Reshaping an antibody Fv against a clan AA aspartic protease

The surface this antibody Fv covers is made of a short helix, several strands and nearby loops, with exposed hydrophobic side chains lying among charged ones. It belongs to a clan AA aspartic protease from Candidatus Gottesmanbacteria. All structures and binding outcomes here are computed, and none is measured.

Target sequence: MIYLSASHHPHAKVHVKFNNTWSTVDCLIDTGFSSGIALPVKYLSLINERAKWRQSFELADGSLVELDVYKLSIRYADKTKIVSAIFSQGKDALLGVEFLDGYSLFLDLKNYKVSLS

Starting Fv: VH: DVQLQESGPSLVKPSQTLSLTCSVTGDSDGTFQASWIRKFPGNRLEYMGFVYFDGRTFYNPSLKSRISITRDTSKNQYYLDLNSVTTEDTATYYCANSSLEYWGQGTLVTVSA VL: DIVLTQSPATLSVTPGNSVSLSCRASQSVGFFLHWYQQKSHESPRLLIKYIFVRVSGIPSRFSGSGSGTDFTLSINSVETEDFGMYFCQQSRGLNLTFGGGTKLEIK

A model of the two together, with the target as the first chain:
């Protein structure tokens, strides 16, 4: 399911595989985020996998942070994609360009419409 | 399972180069990033640096003029060279992955004349 | 460098009692604070990552808490296999640093 929040930010509900279990995660669609998904750190306790590598990420203030990168399966509209995942202290999950690549994202803030196809 | 094994000489003379190898098994996709850490007598741990899977490196500034971390991805081996050693470089040397979650068994290197 | 100061340096405890180990950072490390155990003749073992996330296989008697600059590792009902060194470690930047350690020993 895809929608605009009360503050007009685009969201998608996706299924994320944690170990052997699929969970629904409500994600903010963030075209400024290059990886696949960013998750609140509370989800990390559901993962038995170890980090694959470290990578530098640039924050909005231009500073750099080094983060552990994981690989996770995400399912949306009956399609499954393995993407890079990072964990943060934020409350919101973010869905980034690595996941969105291959979809058409339509955002109309004049008419309050969003679609991902 | 990923396994890490350090190897190299246990005794090095002052002013020489300390050279160690980390052999990695159980990770065949070529994305492993090796870190080197040492533990001094007295239980002080020091992060030495790491190599990204694309070959870029980070080195602890305290070692920057003396340290080199390199790799041979075809052998899944990672190398530490520490130049111009002194007795203060006597330590147990560990290799680990980038998140410091997998560690080798460690190898004691003594620097003495 | 971010300096991590652990206290106490040595903590003597009778098995069955609970303890808390302190780690203080010289500047904020956000949630990039991790805890290791090292027993004699063994390699360090990651216990807790990102302040409070127990690594798979770590007993539930280990827990972490704190924020910013002040962090705590708690061990409820210490067992004999828990004796050894404990280190905090930060990963806020590229130059990872460790605390000086706390030795947990039998009283």
């Amino acid at each position: 399911m895809i929608y605009l929040s009360a503050s007009h930010h685009p969201h998608a509900k996706v299924h994320v595989k944690f170990n052997n279990t699929w969970s629904t995660v409500d994600c903010l669609i963030d075209t400024g985020f290059s990886s696949g998904i960013a998750l609140p750190v509370k989800y990390l306790s559901l993962i038995n996998e170890r980090a694959k590598w470290r990578q530098s990420f640039e924050l909005a203030d231009g500073s750099l942070v080094e983060l552990d990168v994981y690989k996770l399966s995400i399912r949306y509209a009956d399609k499954t994609k393995i993407v890079s995942a990072i964990f943060s202290q934020g409350k919101d999950a973010l869905l980034g360009v690595e996941f969105l690549d291959g979809y058409s994202l339509f955002l109309d803030l004049k008419n309050y419409k969003v679609s991902l196809s | 399972d990923v396994q890490l094994q350090e190897s190299g000489p246990s005794l090095v003379k002052p002013s020489q180069t300390l050279s160690l190898t980390c052999s990695v098994t159980g990770d065949s996709d070529g994305t492993f990033q090796a870190s080197w850490i040492r533990k001094f007598p007295g239980n002080r741990l020091e992060y030495m640096g790491f190599v990204y899977f694309d070959g870029r490196t980070f080195y602890n500034p305290s070692l920057k003029s003396r340290i080199s971390i390199t790799r041979d991805t075809s052998k899944n081996q990672y190398y530490l060279d520490l130049n111009s050693v002194t007795t203060e470089d006597t330590a147990t040397y560990y290799c680990a992955n980038s998140s410091l979650e997998y560690w080798g068994q460690g190898t004691l290197v003594t620097v003495s004349a | 460098d971010i300096v991590l100061t652990q206290s106490p340096a040595t903590l003597s405890v009778t098995p069955g009692n609970s303890v808390s180990l302190s780690c203080r950072a010289s500047q904020s490390v956000g949630f990039f604070l991790h805890w290791y155990q090292q027993k004699s003749h063994e390699s360090p073992r990651l216990l807790i990552k990102y302040i409070f996330v127990r690594v798979s296989g770590i007993p539930s008697r280990f827990s972490g808490s704190g924020s910013g600059t002040d962090f705590t590792l708690s061990i409820n009902s210490v067992e004999t296999e828990d004796f050894g060194m404990y280190f905090c470690q930060q990963s806020r930047g590229l130059n990872l640093t460790f605390g000086g350690g706390t030795k947990l020993e039998i009283k």

Numbering runs sequentially along each chain, with no antibody scheme. Binder residues are marked heavy-chain or light-chain, and unmarked residues are the target's. Each mutant is built on the baseline, the best design so far, and compared with it.

1. What happens when heavy-chain S98L and S99F are combined with light-chain F31L? The mutant ranks far lower. In the baseline, heavy-chain Ser98 rests against Arg54, heavy-chain Ser99 grazes Ala51 and Asp68, and light-chain Phe31 covers Val41, Phe87, Ser88 and Gln89. The mutant cannot be placed reliably on the target, so there are no new contacts to explain the loss.

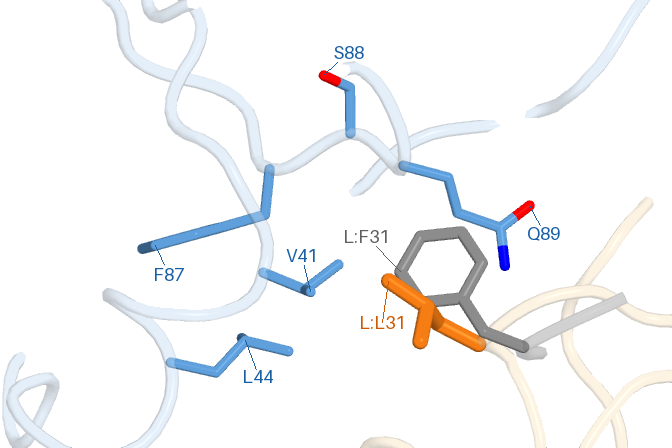
Light-chain F31L is shown with the old side chain gray, the new one orange, and target Val41, Leu44, Phe87, Ser88 and Gln89 blue. The close-ups each come from a single predicted structure, whose polar contacts are dashed; the text follows the consensus of the predictions, so the two can differ.

2. How do heavy-chain E101D and Y102L fare? They come out ahead in the prediction and enter the baseline. Both positions still lie against Arg50, the backbone hydrogen bond from heavy-chain position 101 survives, and heavy-chain Ser99 gains a hydrogen bond to Asp68. The smaller side chains may let the loop settle better, though neither swap can claim the credit alone.

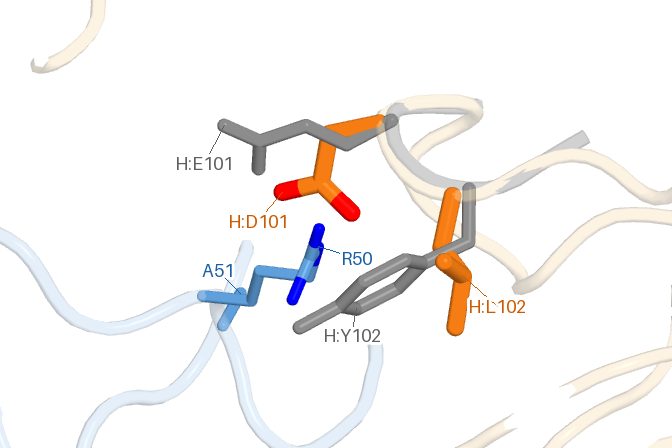
Heavy-chain E101D and Y102L appear with target Arg50 and Ala51.

3. What should we expect from heavy-chain F53L and D101Y? A large predicted loss follows. The leucine still meets Trp53, but the tyrosine, while touching Arg50, loses the backbone hydrogen bond to it. Removing a negative charge beside that arginine is a plausible cost. Farther away, light-chain Tyr50 and Phe52 leave Val41, and light-chain Ser56 loses its hydrogen bond to Asn48.

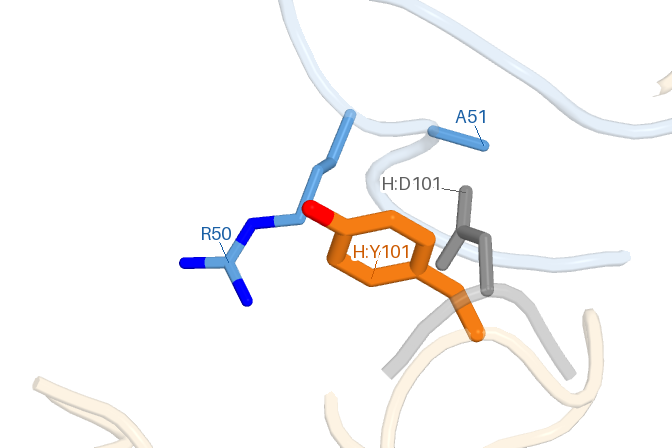
Heavy-chain D101Y appears with target Arg50 and Ala51.

4. What does heavy-chain S98P do alongside light-chain F31L? The pair is predicted to destabilize the complex greatly. Proline stays against Arg54, as serine does, but leucine reaches only Val41 and Gln89, whereas the phenylalanine also covers Ser88. Heavy-chain Tyr52 loses its hydrogen bond to Glu66 too. Either a more constrained loop or the missing ring could be responsible.

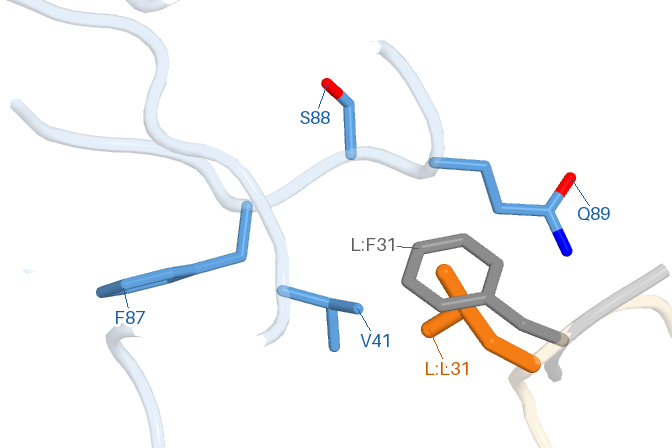
Light-chain F31L is drawn with target Val41, Phe87, Ser88 and Gln89.

5. How does the target receive two leucines, heavy-chain T31L and Q33L? The predicted effect is strongly negative. Heavy-chain Leu31 keeps the threonine's contact with Trp53. Heavy-chain Gln33, however, both leans on Trp53 and hydrogen-bonds to the Arg54 backbone, while its replacement only brushes Lys52 and Trp53. Heavy-chain Ser98 picks up a bond to that backbone, but heavy-chain Ser99 loses its bond to Asp68. The glutamine's amide probably offers something leucine cannot.

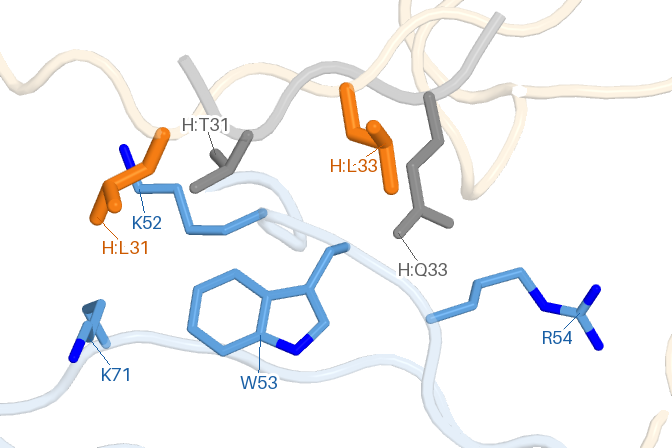
Heavy-chain T31L and Q33L are drawn with target Lys52, Trp53 and Arg54.

6. Where does heavy-chain Y52N with light-chain S91R and G93A rank? It comes out about level, and the baseline stands. Light-chain Arg91 forms a salt bridge with Asp68 that the serine lacks, but brings positive charge close to Arg54. Heavy-chain Asn52 gives up the tyrosine's hydrogen bond to Glu66, light-chain Ala93 loses a faint touch on Arg54, and light-chain Val53 leaves Ser45. Gains and costs may cancel.

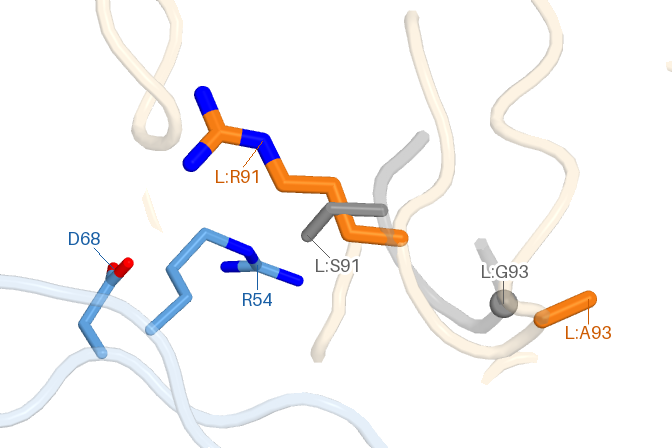
Light-chain S91R and G93A appear with target Arg54 and Asp68.

7. What comes of heavy-chain F53N together with light-chain S56H? This is a predicted gain, and both swaps are kept. The asparagine hardly reaches Trp53, so the phenylalanine's contact there seems dispensable. The histidine touches and hydrogen-bonds to Asn48, just as the serine does. Its ring might fit more snugly, but the contacts do not explain the gain.

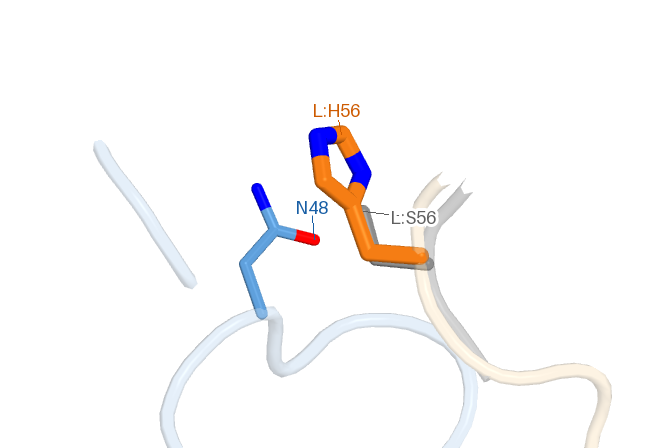
Light-chain S56H is shown with target Asn48.

8. What if heavy-chain L102Y and light-chain H56S restore two starting residues? The mutant ranks lower. Heavy-chain position 102 still meets Arg50, and light-chain position 56 still bonds to Asn48, so the contacts offer no reason. The result suggests that the leucine, the histidine or both contribute to the baseline's standing.

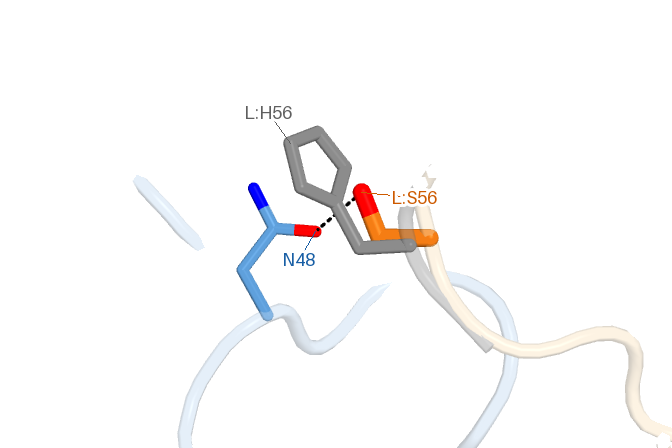
Light-chain H56S is shown with target Asn48.

9. How do heavy-chain F50W and Y52R behave with light-chain S91D? They are predicted to stabilize the complex, and all three carry forward. Heavy-chain Arg52 replaces a hydrogen bond to Glu66 with a salt bridge, although it sits near the like-charged Arg54. Light-chain Asp91 turns a faint contact with Arg54 into another salt bridge, which may offset that repulsion. Heavy-chain Trp50 just reaches Glu66, where the phenylalanine has no lasting contact. Elsewhere, heavy-chain Thr31 bonds to the Lys52 backbone, and Asp68 trades a hydrogen bond with light-chain Tyr50 for a salt bridge with light-chain Lys49. Better charge pairing is the likely benefit.

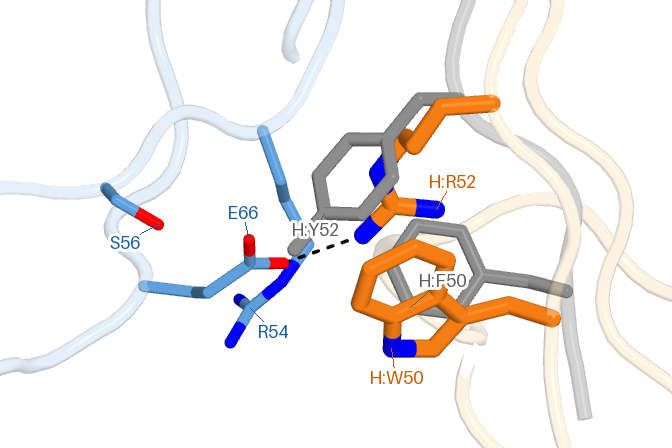
Heavy-chain Y52R and F50W appear with target Arg54, Ser56 and Glu66.

10. What is the effect of heavy-chain R52Y and L102I plus light-chain F32G? The mutant falls far behind in the prediction. Glycine abandons the phenylalanine's hydrophobic contact with Val65 and Leu67. Tyrosine touches and hydrogen-bonds to Glu66 without pairing its charge, and isoleucine stays on Arg50. Asp68 also switches back from light-chain Lys49 to light-chain Tyr50. Both the uncovered patch and the lost salt bridges could matter.

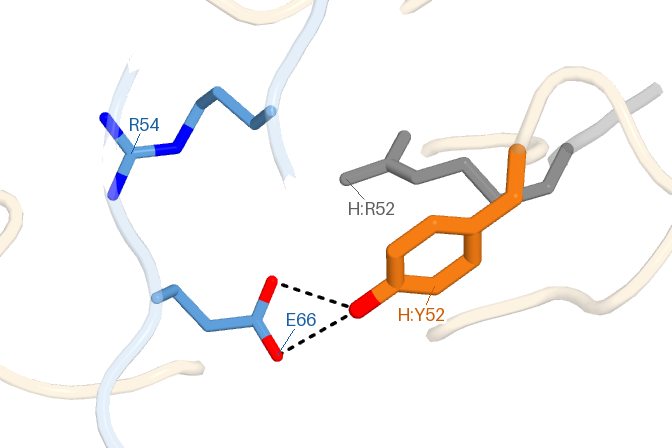
Heavy-chain R52Y appears with target Arg54 and Glu66.

11. And heavy-chain D29P with light-chain F31N? The predicted loss is large. Proline removes the aspartate's salt bridge to Lys52, and asparagine retains Gln89 while letting go of Val41 and Ser88. Heavy-chain Thr31 loses its hold on Lys52 and Trp53, and light-chain Lys49 its bond to Tyr70. Light-chain Val53 gains contact with Val41, apparently too little to repay losses on both chains.

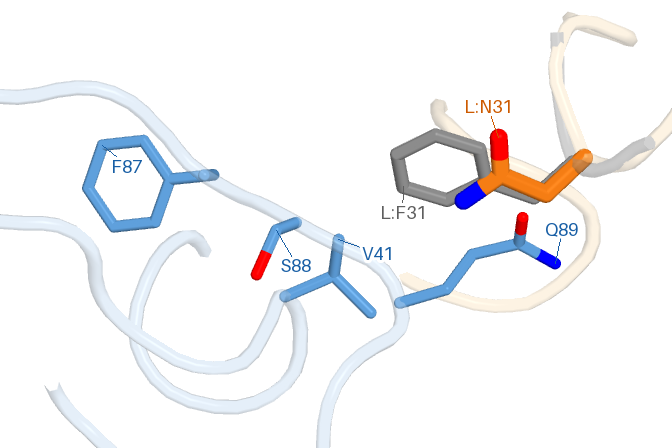
Light-chain F31N is drawn with target Val41, Phe87, Ser88 and Gln89.

12. What follows from heavy-chain T31M with light-chain F52Y and D91S? This combination ranks far lower. Methionine keeps contact with Trp53 but lacks the threonine's hydrogen bond to the Lys52 backbone. Tyrosine sits on Val41 much as phenylalanine does, while serine gives up the salt bridge to Arg54. Since the hydrophobic contacts persist, the lost polar links are the likelier cause.

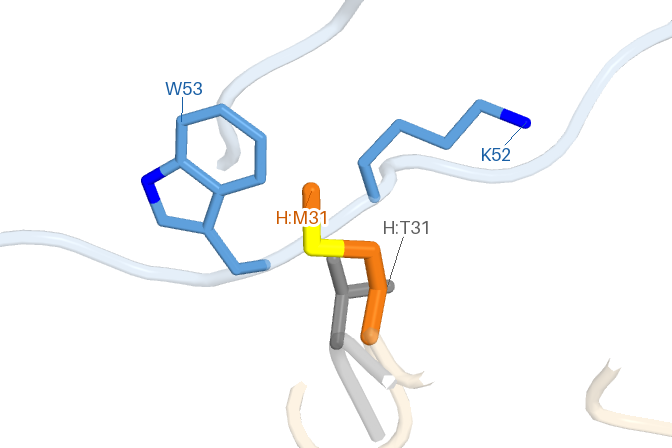
Heavy-chain T31M is drawn with target Lys52 and Trp53.

13. How does heavy-chain L102F with light-chain F31Q compare? Its predicted effect is strongly negative. Heavy-chain Phe102 remains against Arg50. Light-chain Gln31 still touches Ser88 and Gln89 and adds hydrogen bonds to the backbones of Phe87 and Gln89, but it leaves Val41. Light-chain Lys49 also loses its bond to Tyr70. New hydrogen bonds must compete with water, and may be worth less here than an aromatic face.

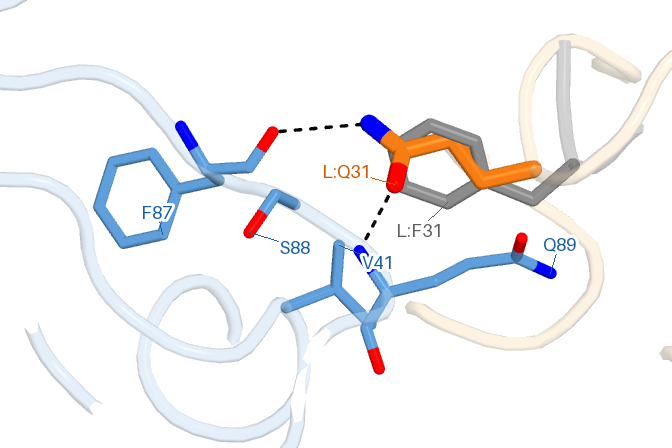
Light-chain F31Q appears with target Val41, Phe87, Ser88 and Gln89.

14. What do light-chain F32I and R92H bring? They are predicted to destabilize the complex severely. Isoleucine only skims Val65, whereas phenylalanine spans Val65 and Leu67, and histidine loses the arginine's hydrogen bond to Ser63. Both replacements are shorter, which suggests that reach matters along this strand.

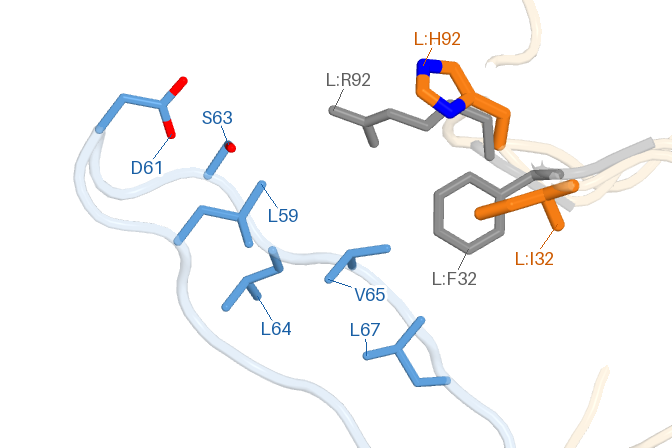
Light-chain F32I and R92H are shown with target residues including Ser63, Val65 and Leu67.

15. How do heavy-chain R52I and N97S fare with light-chain R92L? They come out far behind in the prediction. Isoleucine forfeits the Glu66 salt bridge, serine loses a marginal touch on Arg50, and leucine exchanges the Ser63 hydrogen bond for glancing contact with Val65 and Glu66. Heavy-chain Thr31 and light-chain Lys49 lose their hydrogen bonds as well. New contacts elsewhere, with Ala51, Arg54 and Val41, seem unable to compensate.

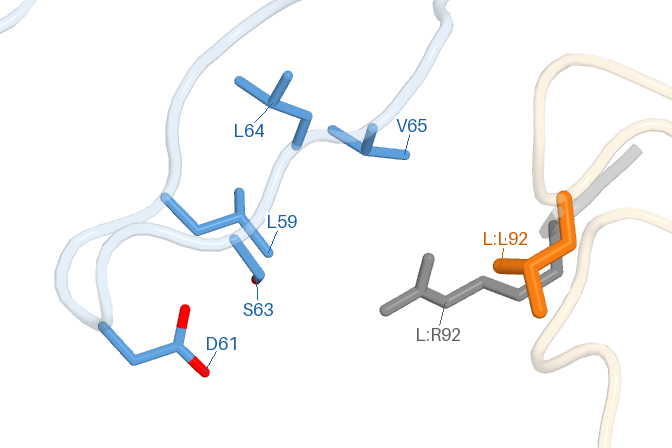
Light-chain R92L is shown with target residues including Ser63, Leu64 and Val65.

The best design overall is mutant 9, which ranks far higher than the start and has a confidently predicted interface. It carries heavy-chain F50W, Y52R, F53N, E101D and Y102L, with light-chain S56H and S91D.

Final Fv: VH: DVQLQESGPSLVKPSQTLSLTCSVTGDSDGTFQASWIRKFPGNRLEYMGWVRNDGRTFYNPSLKSRISITRDTSKNQYYLDLNSVTTEDTATYYCANSSLDLWGQGTLVTVSA VL: DIVLTQSPATLSVTPGNSVSLSCRASQSVGFFLHWYQQKSHESPRLLIKYIFVRVHGIPSRFSGSGSGTDFTLSINSVETEDFGMYFCQQDRGLNLTFGGGTKLEIK

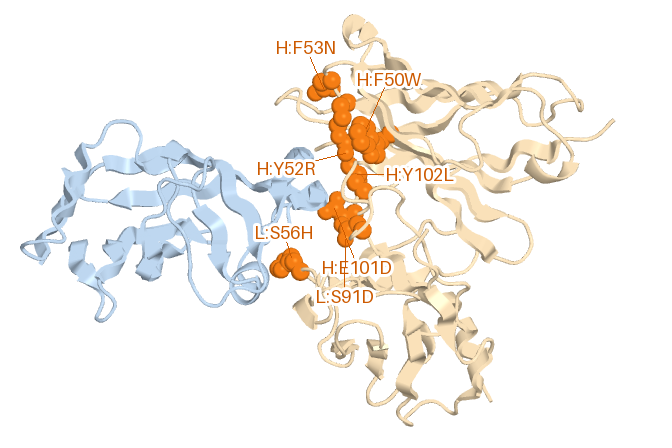
The whole final complex has the target in pale blue, the binder in pale orange, and side chains that differ from the start as orange spheres.

What, then, does this target want? Every mutant combines swaps, so preferences at single positions remain inferences. The predictions favor aromatic cover from light-chain Phe31 over Val41, Ser88 and Gln89, and from light-chain Phe32 over Val65 and Leu67. Light-chain Tyr50, Phe52 and Val53 supply a largely hydrophobic face for the helix, with light-chain His56 bonding to nearby Asn48.

They also favor matched charges: heavy-chain Asp29 with Lys52, heavy-chain Asp101 with Arg50, heavy-chain Arg52 with Glu66, light-chain Asp91 with Arg54, and light-chain Lys49 with Asp68. Around Trp53, the preferred side chains are polar ones that can also bond to the target's backbone, as heavy-chain Thr31 and Gln33 do. Small serines at heavy-chain 98 and 99, leucine at heavy-chain 102 and the long reach of light-chain Arg92 to Ser63 complete the pattern.

The predictions argue against removing the rings at light-chain 31 and 32, breaking the charge pairs, or exchanging hydrogen-bonding side chains for hydrophobic bulk.